# A nanobody against a clostridial acyl carrier protein

The target is an acyl carrier protein from Clostridia, one of the small proteins that hold growing acyl chains during fatty acid synthesis.

Target sequence: MSCADKVKELIAKQLNKPVADITEEKDVKVDLGADSLDVVDMIMSFEDEFGISVPDEEAVNIKTVGDIIKLIDEKASK

Starting nanobody (VHH): QVQLQESGGGLVQAGGSLRLSCAASGSISDFIRTGWYRQAPGKQRELLASIYRNGRANYADSVKDRFTISRDNAKNTVYLQINSLKPEDTAVYYCNSLYLSYSGRLESYWGQGTQVTVSS

Computed backbone of the complex, before any changes:
Amino acid sequence: MSCADKVKELIAKQLNKPVADITEEKDVKVDLGADSLDVVDMIMSFEDEFGISVPDEEAVNIKTVGDIIKLIDEKASK
Amino acid sequence: QVQLQESGGGLVQAGGSLRLSCAASGSISDFIRTGWYRQAPGKQRELLASIYRNGRANYADSVKDRFTISRDNAKNTVYLQINSLKPEDTAVYYCNSLYLSYSGRLESYWGQGTQVTVSS
Repeated sequence: MSCADKVKELIAKQLNKPVADITEEKDVKVDLGADSLDVVDMIMSFEDEFGISVPDEEAVNIKTVGDIIKLIDEKASK
Repeated sequence: QVQLQESGGGLVQAGGSLRLSCAASGSISDFIRTGWYRQAPGKQRELLASIYRNGRANYADSVKDRFTISRDNAKNTVYLQINSLKPEDTAVYYCNSLYLSYSGRLESYWGQGTQVTVSS
């Protein structure tokens, strides 16, 4: 399973949405209905799943699913 | 308005320990997450440890065996215990808090930093 596929699964689980709705261009708040606490919970899930640490300045700038995938790819590749 | 102040830094021999404190002017129960970072001269600032409002902690691999983050709500303070210090741990240590504003935005606040110097 790719990093992108796993990220989409975690977002879908957090937001209780079908994974097919979770596409890279979607804004997690505007398009998928996440609030700021959902974003924080997603970050905790990503940190646990990928063994990474996400600094606050990166966390506050998350907008789209694609932003998340890029962030995770950069952090997980070490 | 929220203000963060780090303390507890100083000069310490290799192998020694320090406890860093991050004191907040507002209630830390309102912080979603507080993290400890460090920055050595000429290097990028790195996240070392964070503690979420629900008590969950996260650690960078480089420090997770030696550093412990904790929170004391009664003292309105987040701590970083830093053990088995090495000269390469020399840096300015900063705390940063992620805060949910009344408008629903995530905001980030930094302290001014405390110097840790580890001698060989």

The site is mostly helical. It combines hydrophobic target residues (Leu37, Val39, Val40, Ile43, Met44, Ala59, Val60) with acidic ones (Glu47, Asp48, Asp56, Glu57), and also takes in Ser36, Lys29 and the loop from Ser53 to Pro55. Numbering runs sequentially along each chain and follows no antibody scheme.

All structures and shifts in binding described here are computed, and none has been checked by measurement. Each candidate is built from the working design, the best found up to that point, and compared with it.

## The hydrophobic patch and its acidic border

When it comes to the first candidate, with I32W, Y59T, L98D and L106H, predicted binding gets much worse. In the starting nanobody, Ile32 rests on target Leu37 and Val40, Leu106 covers Ser36 and Val40, and Tyr59 grazes Ser53. Leu98 lies against target Asp56 and hydrogen-bonds to it through its backbone. The candidate cannot be placed reliably. Setting an aspartate beside Asp56 may cause repulsion, but the changes cannot be judged separately.

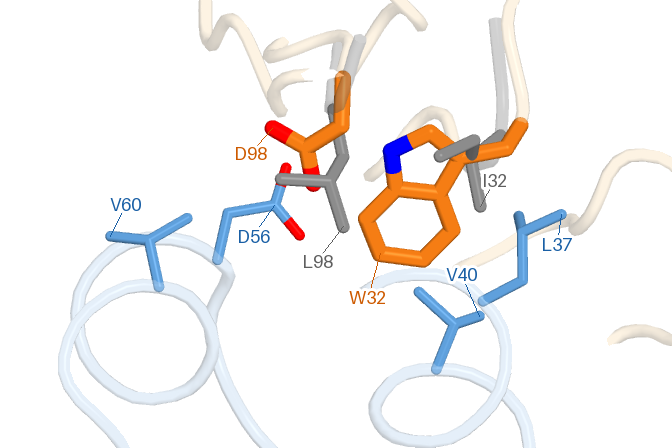
I32W and L98D laid onto the earlier pose near target Leu37, Val40, Asp56 and Val60, with old side chains gray, new ones orange and target residues blue. Only one of the repeated predictions is pictured each time, with dashes for its possible hydrogen bonds; the description keeps to bonds found in a majority of the models.

Judged against the working design, L98F alone confers greatly diminished predicted binding, and no dependable pose emerges. Phenylalanine keeps both the hydrophobic character and the backbone of the binder's leucine, so shape is the likely difficulty: a rigid ring may not fit beside target Asp56.

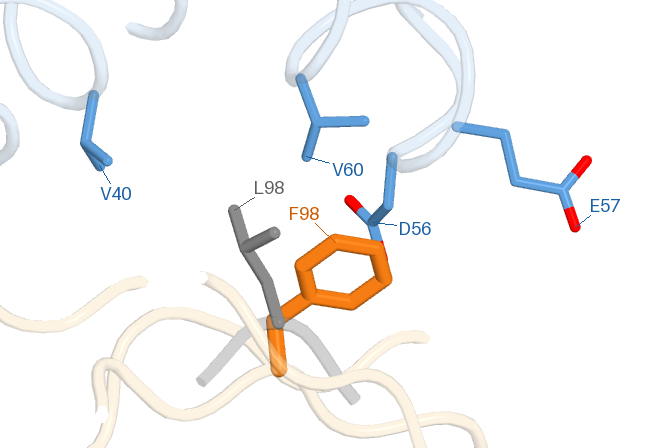
L98F with target Val40, Asp56, Glu57 and Val60.

With Y52F and Y59F in place, predicted binding falls steeply, and the arrangement of the complex becomes uncertain. Each change removes a hydroxyl. The binder's Tyr52 lays its ring on target Val40 and Met44 while hydrogen-bonding to Glu47, whereas Tyr59 only skims the target. Losing the bond to Glu47 is the more plausible cause, though it is not tested alone.

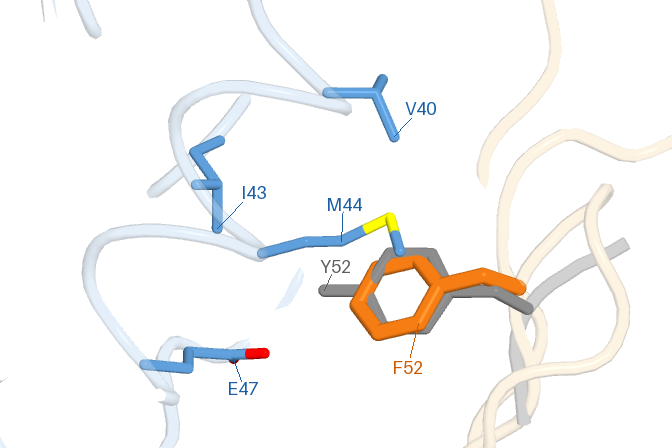
Y52F with target Val40, Ile43, Met44 and Glu47.

L106K, applied to this binder, is expected to yield a far looser complex. The leucine covers target Ser36 and Val40, and with lysine no trustworthy pose is found. A positive charge might seem suited to an acidic protein, but this particular spot is largely nonpolar and probably offers it no partner. The starting nanobody remains the working design.

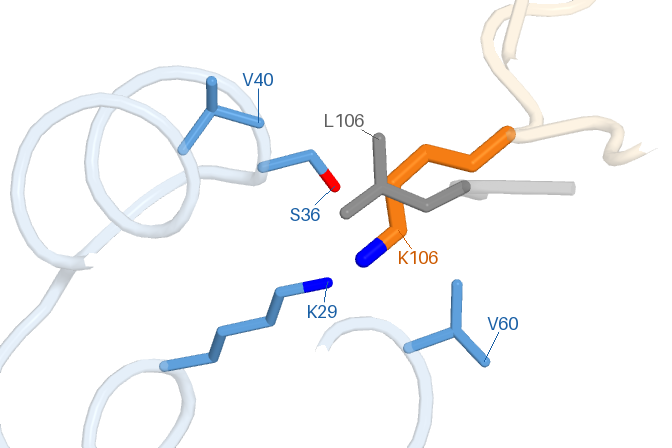
L106K laid onto the earlier pose near target Lys29, Ser36, Val40 and Val60.

## CDR3, from target Ser36 to Val60

When L100I is introduced, predicted binding is improved. The binder's leucine touches target Leu37, while isoleucine reaches Ser36 as well. Nearby, binder Leu106 trades its packing against Ser36 for contact with Val60, and framework Tyr37 gains a hydrogen bond to target Asp56. Moving the side chain's branch closer to the backbone seems to seat the loop better while keeping it hydrophobic. L100I is carried forward.

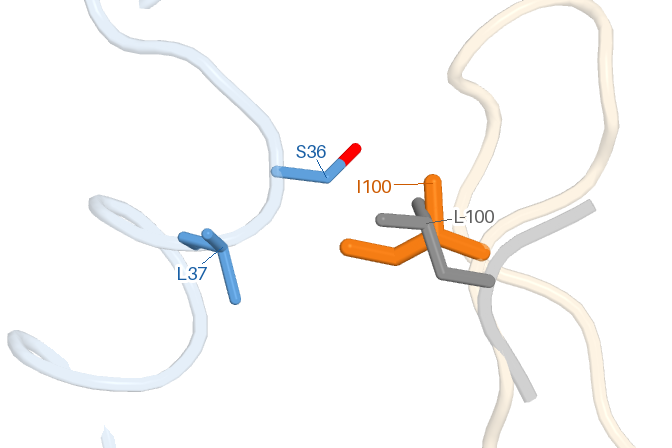
L100I with target Ser36 and Leu37.

If you make F31Y and S108N, predicted binding goes up. Binder position 31 has no lasting contact with either ring. Ser108 only brushes target Asp56, whereas the longer asparagine settles against Asp56 and Val60, and binder Trp110 picks up a hydrogen bond to Glu57. The contacts point to Asn108, a neutral polar residue where acidic and nonpolar surfaces meet, although an indirect effect of Tyr31 remains possible. Both changes are kept.

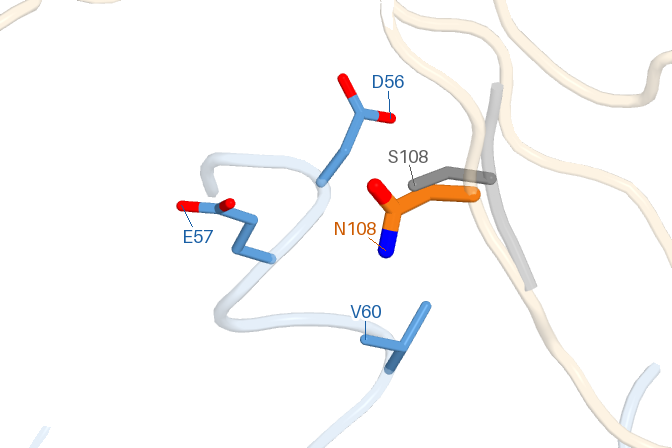
S108N with target Asp56, Glu57 and Val60.

As for L98E with I100V, predicted binding gets much worse, leaving no reliable model of the complex. In the working design, Leu98 sits against target Asp56 and Ala59, and Ile100 against Ser36 and Leu37. Glutamate would bring like charges together, and valine would shorten a hydrophobic contact. Either could contribute.

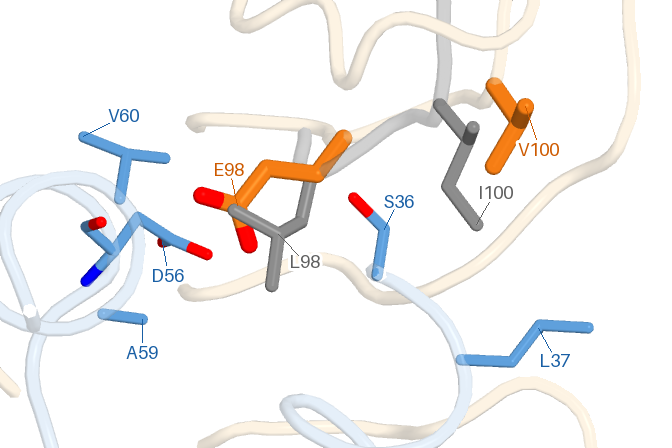
L98E and I100V laid onto the earlier pose near target Ser36, Leu37, Asp56 and Ala59.

Judged against the working design, L98R with L106F confers sharply diminished predicted binding, and the pose is unresolved. Arginine could in principle pair with target Asp56, but it may fit the space of binder Leu98 no better than phenylalanine does. The new ring at binder position 106 could also crowd target Val40 and Val60, or disturb the backbone hydrogen bond that Leu106 now makes to Ser36.

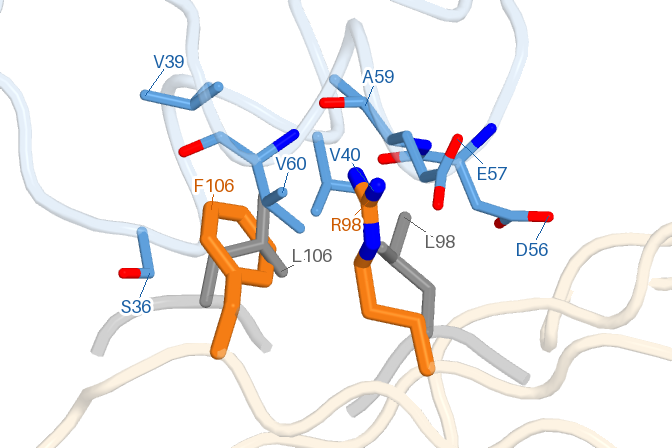
L106F and L98R laid onto the earlier pose near target Ser36, Val40, Asp56 and Val60.

With N96H, L98R, G104S and E107R in place, predicted binding falls a long way. Beforehand, binder Asn96 and Leu98 both meet target Asp56, Gly104 bonds through its backbone to Ser36, and Glu107 grazes Val60. Afterwards the binder has no credible placement. Added positive charge evidently does not make up for whatever is disturbed, and none of these three candidates is kept.

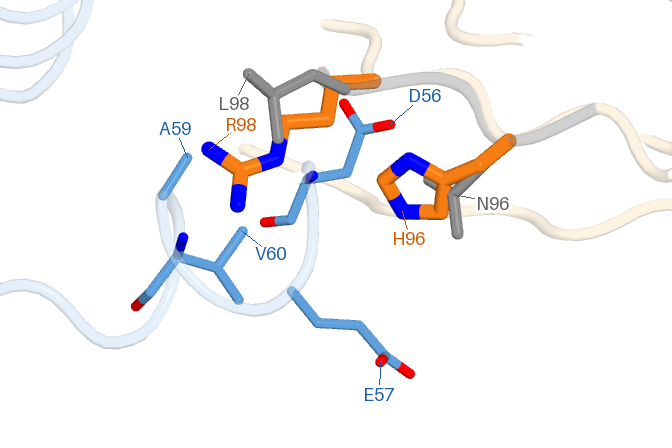
L98R and N96H laid onto the earlier pose near target Asp56, Glu57, Ala59 and Val60.

## CDR1 and CDR2 at the acidic residues

R33K and R105D, applied to this binder, yield predicted binding about equal to that of the working design, which is retained. Binder Arg33 forms salt bridges with target Glu47 and Asp56 and hydrogen-bonds to the backbone of Val54. Lysine, with its smaller charged group, keeps the latter two partners but loses Glu47. Hydrogen bonds from binder Tyr37, Asn58 and Trp110 also disappear, while position 105 stays at the margin near target Ser36. The contacts do not explain why these losses cost so little.

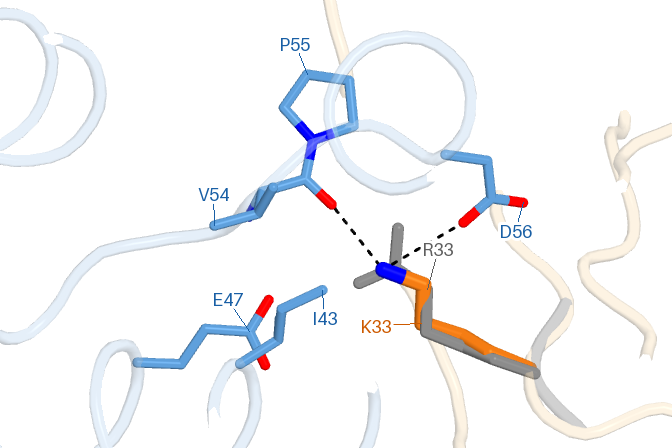
R33K with target Glu47, Val54 and Asp56.

When Y52N, R56Y, G104F and L106T are introduced, predicted binding is left essentially unchanged, but the nanobody adopts a different pose. Binder Asn52 bonds to the backbone of target Lys13 and Gln14, away from tyrosine's partners Val40, Met44 and Glu47. Binder Tyr56 lies against Lys13 and Asn16, giving up arginine's hold on Met44 and Asp48. Phe104 lacks glycine's bond to target Ser36, and Thr106 moves to Met44. This is another interface, so it says little about what the original one tolerates. The changes are set aside.

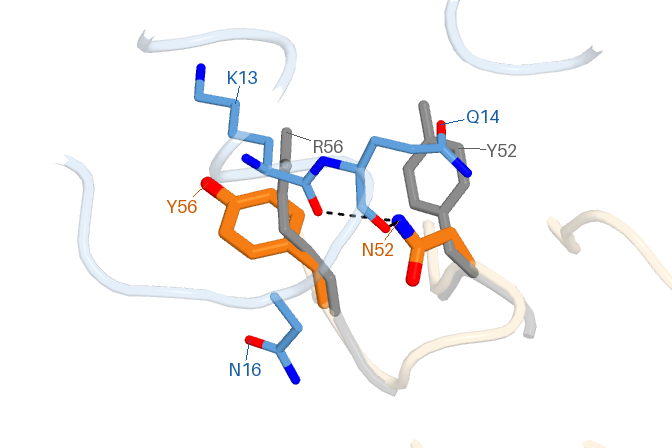
Y52N and R56Y with target Lys13, Gln14 and Asn16, the old binder laid onto the new pose.

If you make R33H, G35K, N96K and I100V, predicted binding goes down heavily, with no convincing pose. Histidine is shorter than the binder's Arg33 and usually neutral, so it is unlikely to preserve the salt bridges. Lysines replacing binder Gly35 and Asn96 may crowd target Asp56, and valine trims the side chain facing Leu37. The individual effects are unknown, and the working design stands.

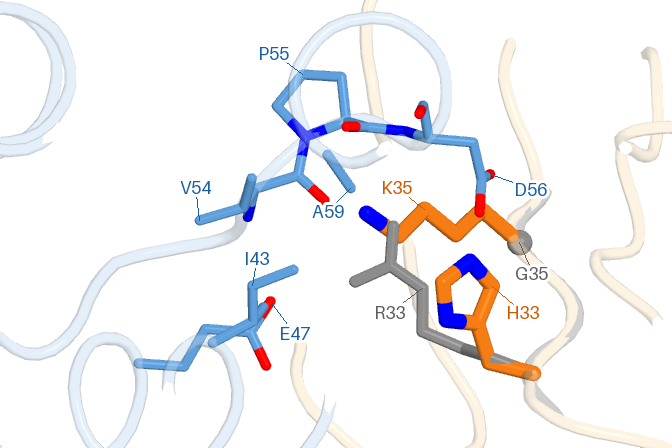
R33H and G35K laid onto the earlier pose near target Glu47, Val54, Pro55 and Asp56.

## The target loop and the rim of the site

Turning to G35H with R105E, predicted binding gets better. Binder Gly35 grazes only target Asp56, while histidine also brushes Ser53 and Val54. Position 105 remains marginal. The larger differences lie elsewhere: binder Arg45 gains a salt bridge to target Glu57, and Leu106 adds packing against Ser36 and Val39. Meanwhile binder Tyr37 loses its hydrogen bonds to Asp56, and Leu47 leaves Ser53. The benefit may come from this resettling, and neither change can be credited alone. Both are carried forward.

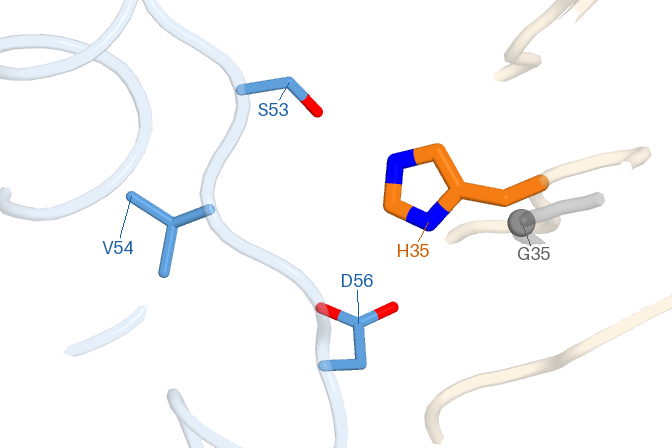
G35H with target Ser53, Val54 and Asp56.

Judged against this working design, D30R with R53S confers much weaker predicted binding and is dropped. Binder position 30 has no steady partner before or after, and serine loses the faint contact of Arg53 with target Leu37. Binder His35 and Leu98 actually gain contacts with Asp56, as does Arg56 with Met44, so the contacts do not account for the decline.

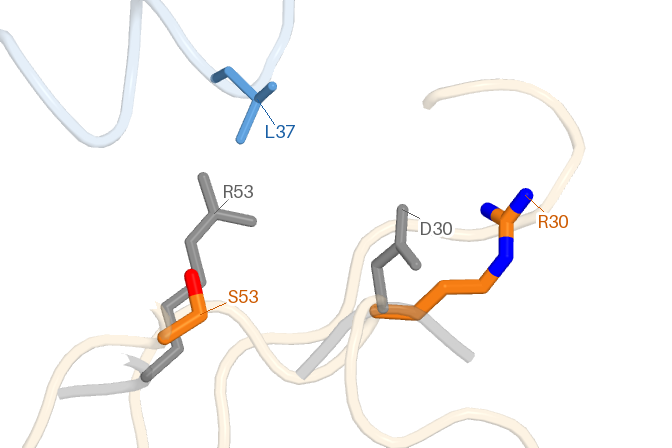
R53S and D30R with target Leu37.

With I28V, D30R, H35G and R53S in place, predicted binding rises. Binder Val28, like the isoleucine before it, and Ser53 make no lasting contact, but Arg30 now lies against target Leu37. With glycine back at position 35, just grazing Asp56, binder Tyr37 recovers its hydrogen bonds to that aspartate and nestles against it. The Arg45 salt bridge is lost, along with some packing by Leu98 and Leu106.

D30R and R53S therefore depend on context, since only I28V and H35G separate this candidate from the previous one. Glycine may leave room for Tyr37, but histidine also belonged to a favorable pair, so neither is always preferable. All four changes are kept.

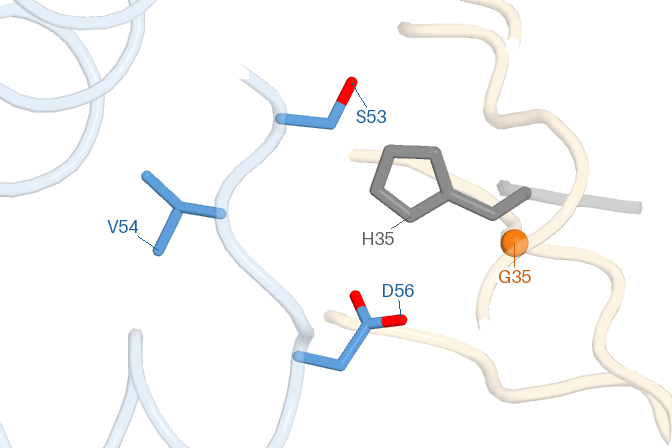
H35G with target Ser53, Val54 and Asp56.

R56K, Y59G, N96Y and L106Y, applied to this binder, yield a far looser predicted complex. Binder Lys56 keeps the salt bridge to target Asp48, but lacks arginine's bridge to Glu47 and its bond to the Met44 backbone. Tyr106 bonds to the backbone of target Ser36 and touches Val60, yet leaves Val40. Tyr96 extends from Asp56 to Glu57, and position 59 stays peripheral. Binder Tyr37, Asn108 and Trp110 all lose packing, suggesting that the new rings displace their neighbors, though no single cause is isolated.

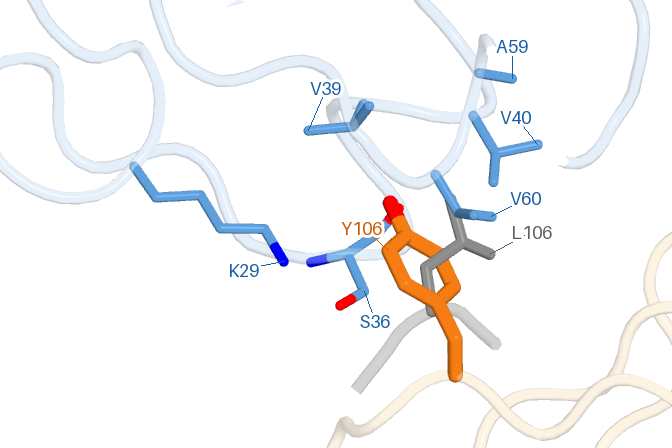
L106Y with target Ser36, Val39, Val40 and Val60.

## The interface as a whole

The best design is the candidate made with I28V, D30R, H35G and R53S. Relative to the start it carries I28V, D30R, F31Y, R53S, L100I, R105E and S108N. Its modelled interface is well defined, and its predicted binding is far better than the starting nanobody's.

Final sequence: QVQLQESGGGLVQAGGSLRLSCAASGSVSRYIRTGWYRQAPGKQRELLASIYSNGRANYADSVKDRFTISRDNAKNTVYLQINSLKPEDTAVYYCNSLYISYSGELENYWGQGTQVTVSS

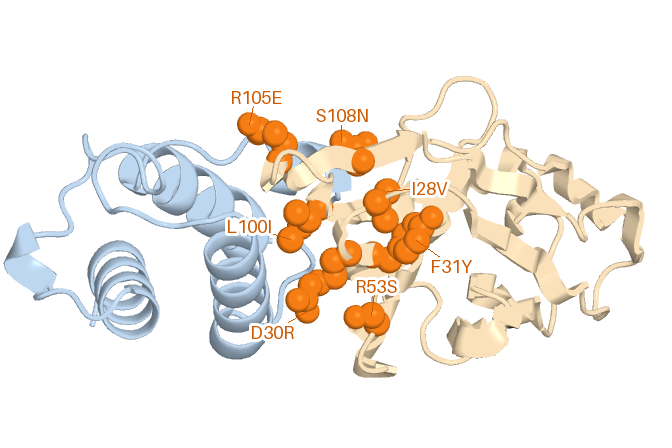
The whole final complex, with the target pale blue, the binder pale orange and side chains that differ from the start as orange spheres.

Over the target's Leu37, Val40 and Val60, the predictions favor branched aliphatic side chains: binder Ile32, Ile100 and Leu106. Backbone hydrogen bonds from binder Gly104 and Leu106 hold target Ser36. They also favor keeping binder Leu98, although it makes no firm contact in the final model.

At the target's acidic residues, they favor well-placed cations and hydrogen-bond donors. Binder Arg33 spans Glu47 and Asp56, and lysine appears tolerable there. Binder Arg56 engages Glu47 and Asp48, while Tyr52 joins a ring on Met44 to a hydroxyl on Glu47. Framework Tyr37 and Trp110 bond to Asp56 and Glu57 respectively, with the compact, neutral Asn96 and Asn108 alongside.

The predictions most clearly disfavor phenylalanine at binder position 98 and lysine at 106. Less directly, they argue against charge at 98, rings at 96 or 106, and removing the Tyr52 hydroxyl in this pose. They favor charges that meet a specific partner over positive charge added merely because the target is acidic.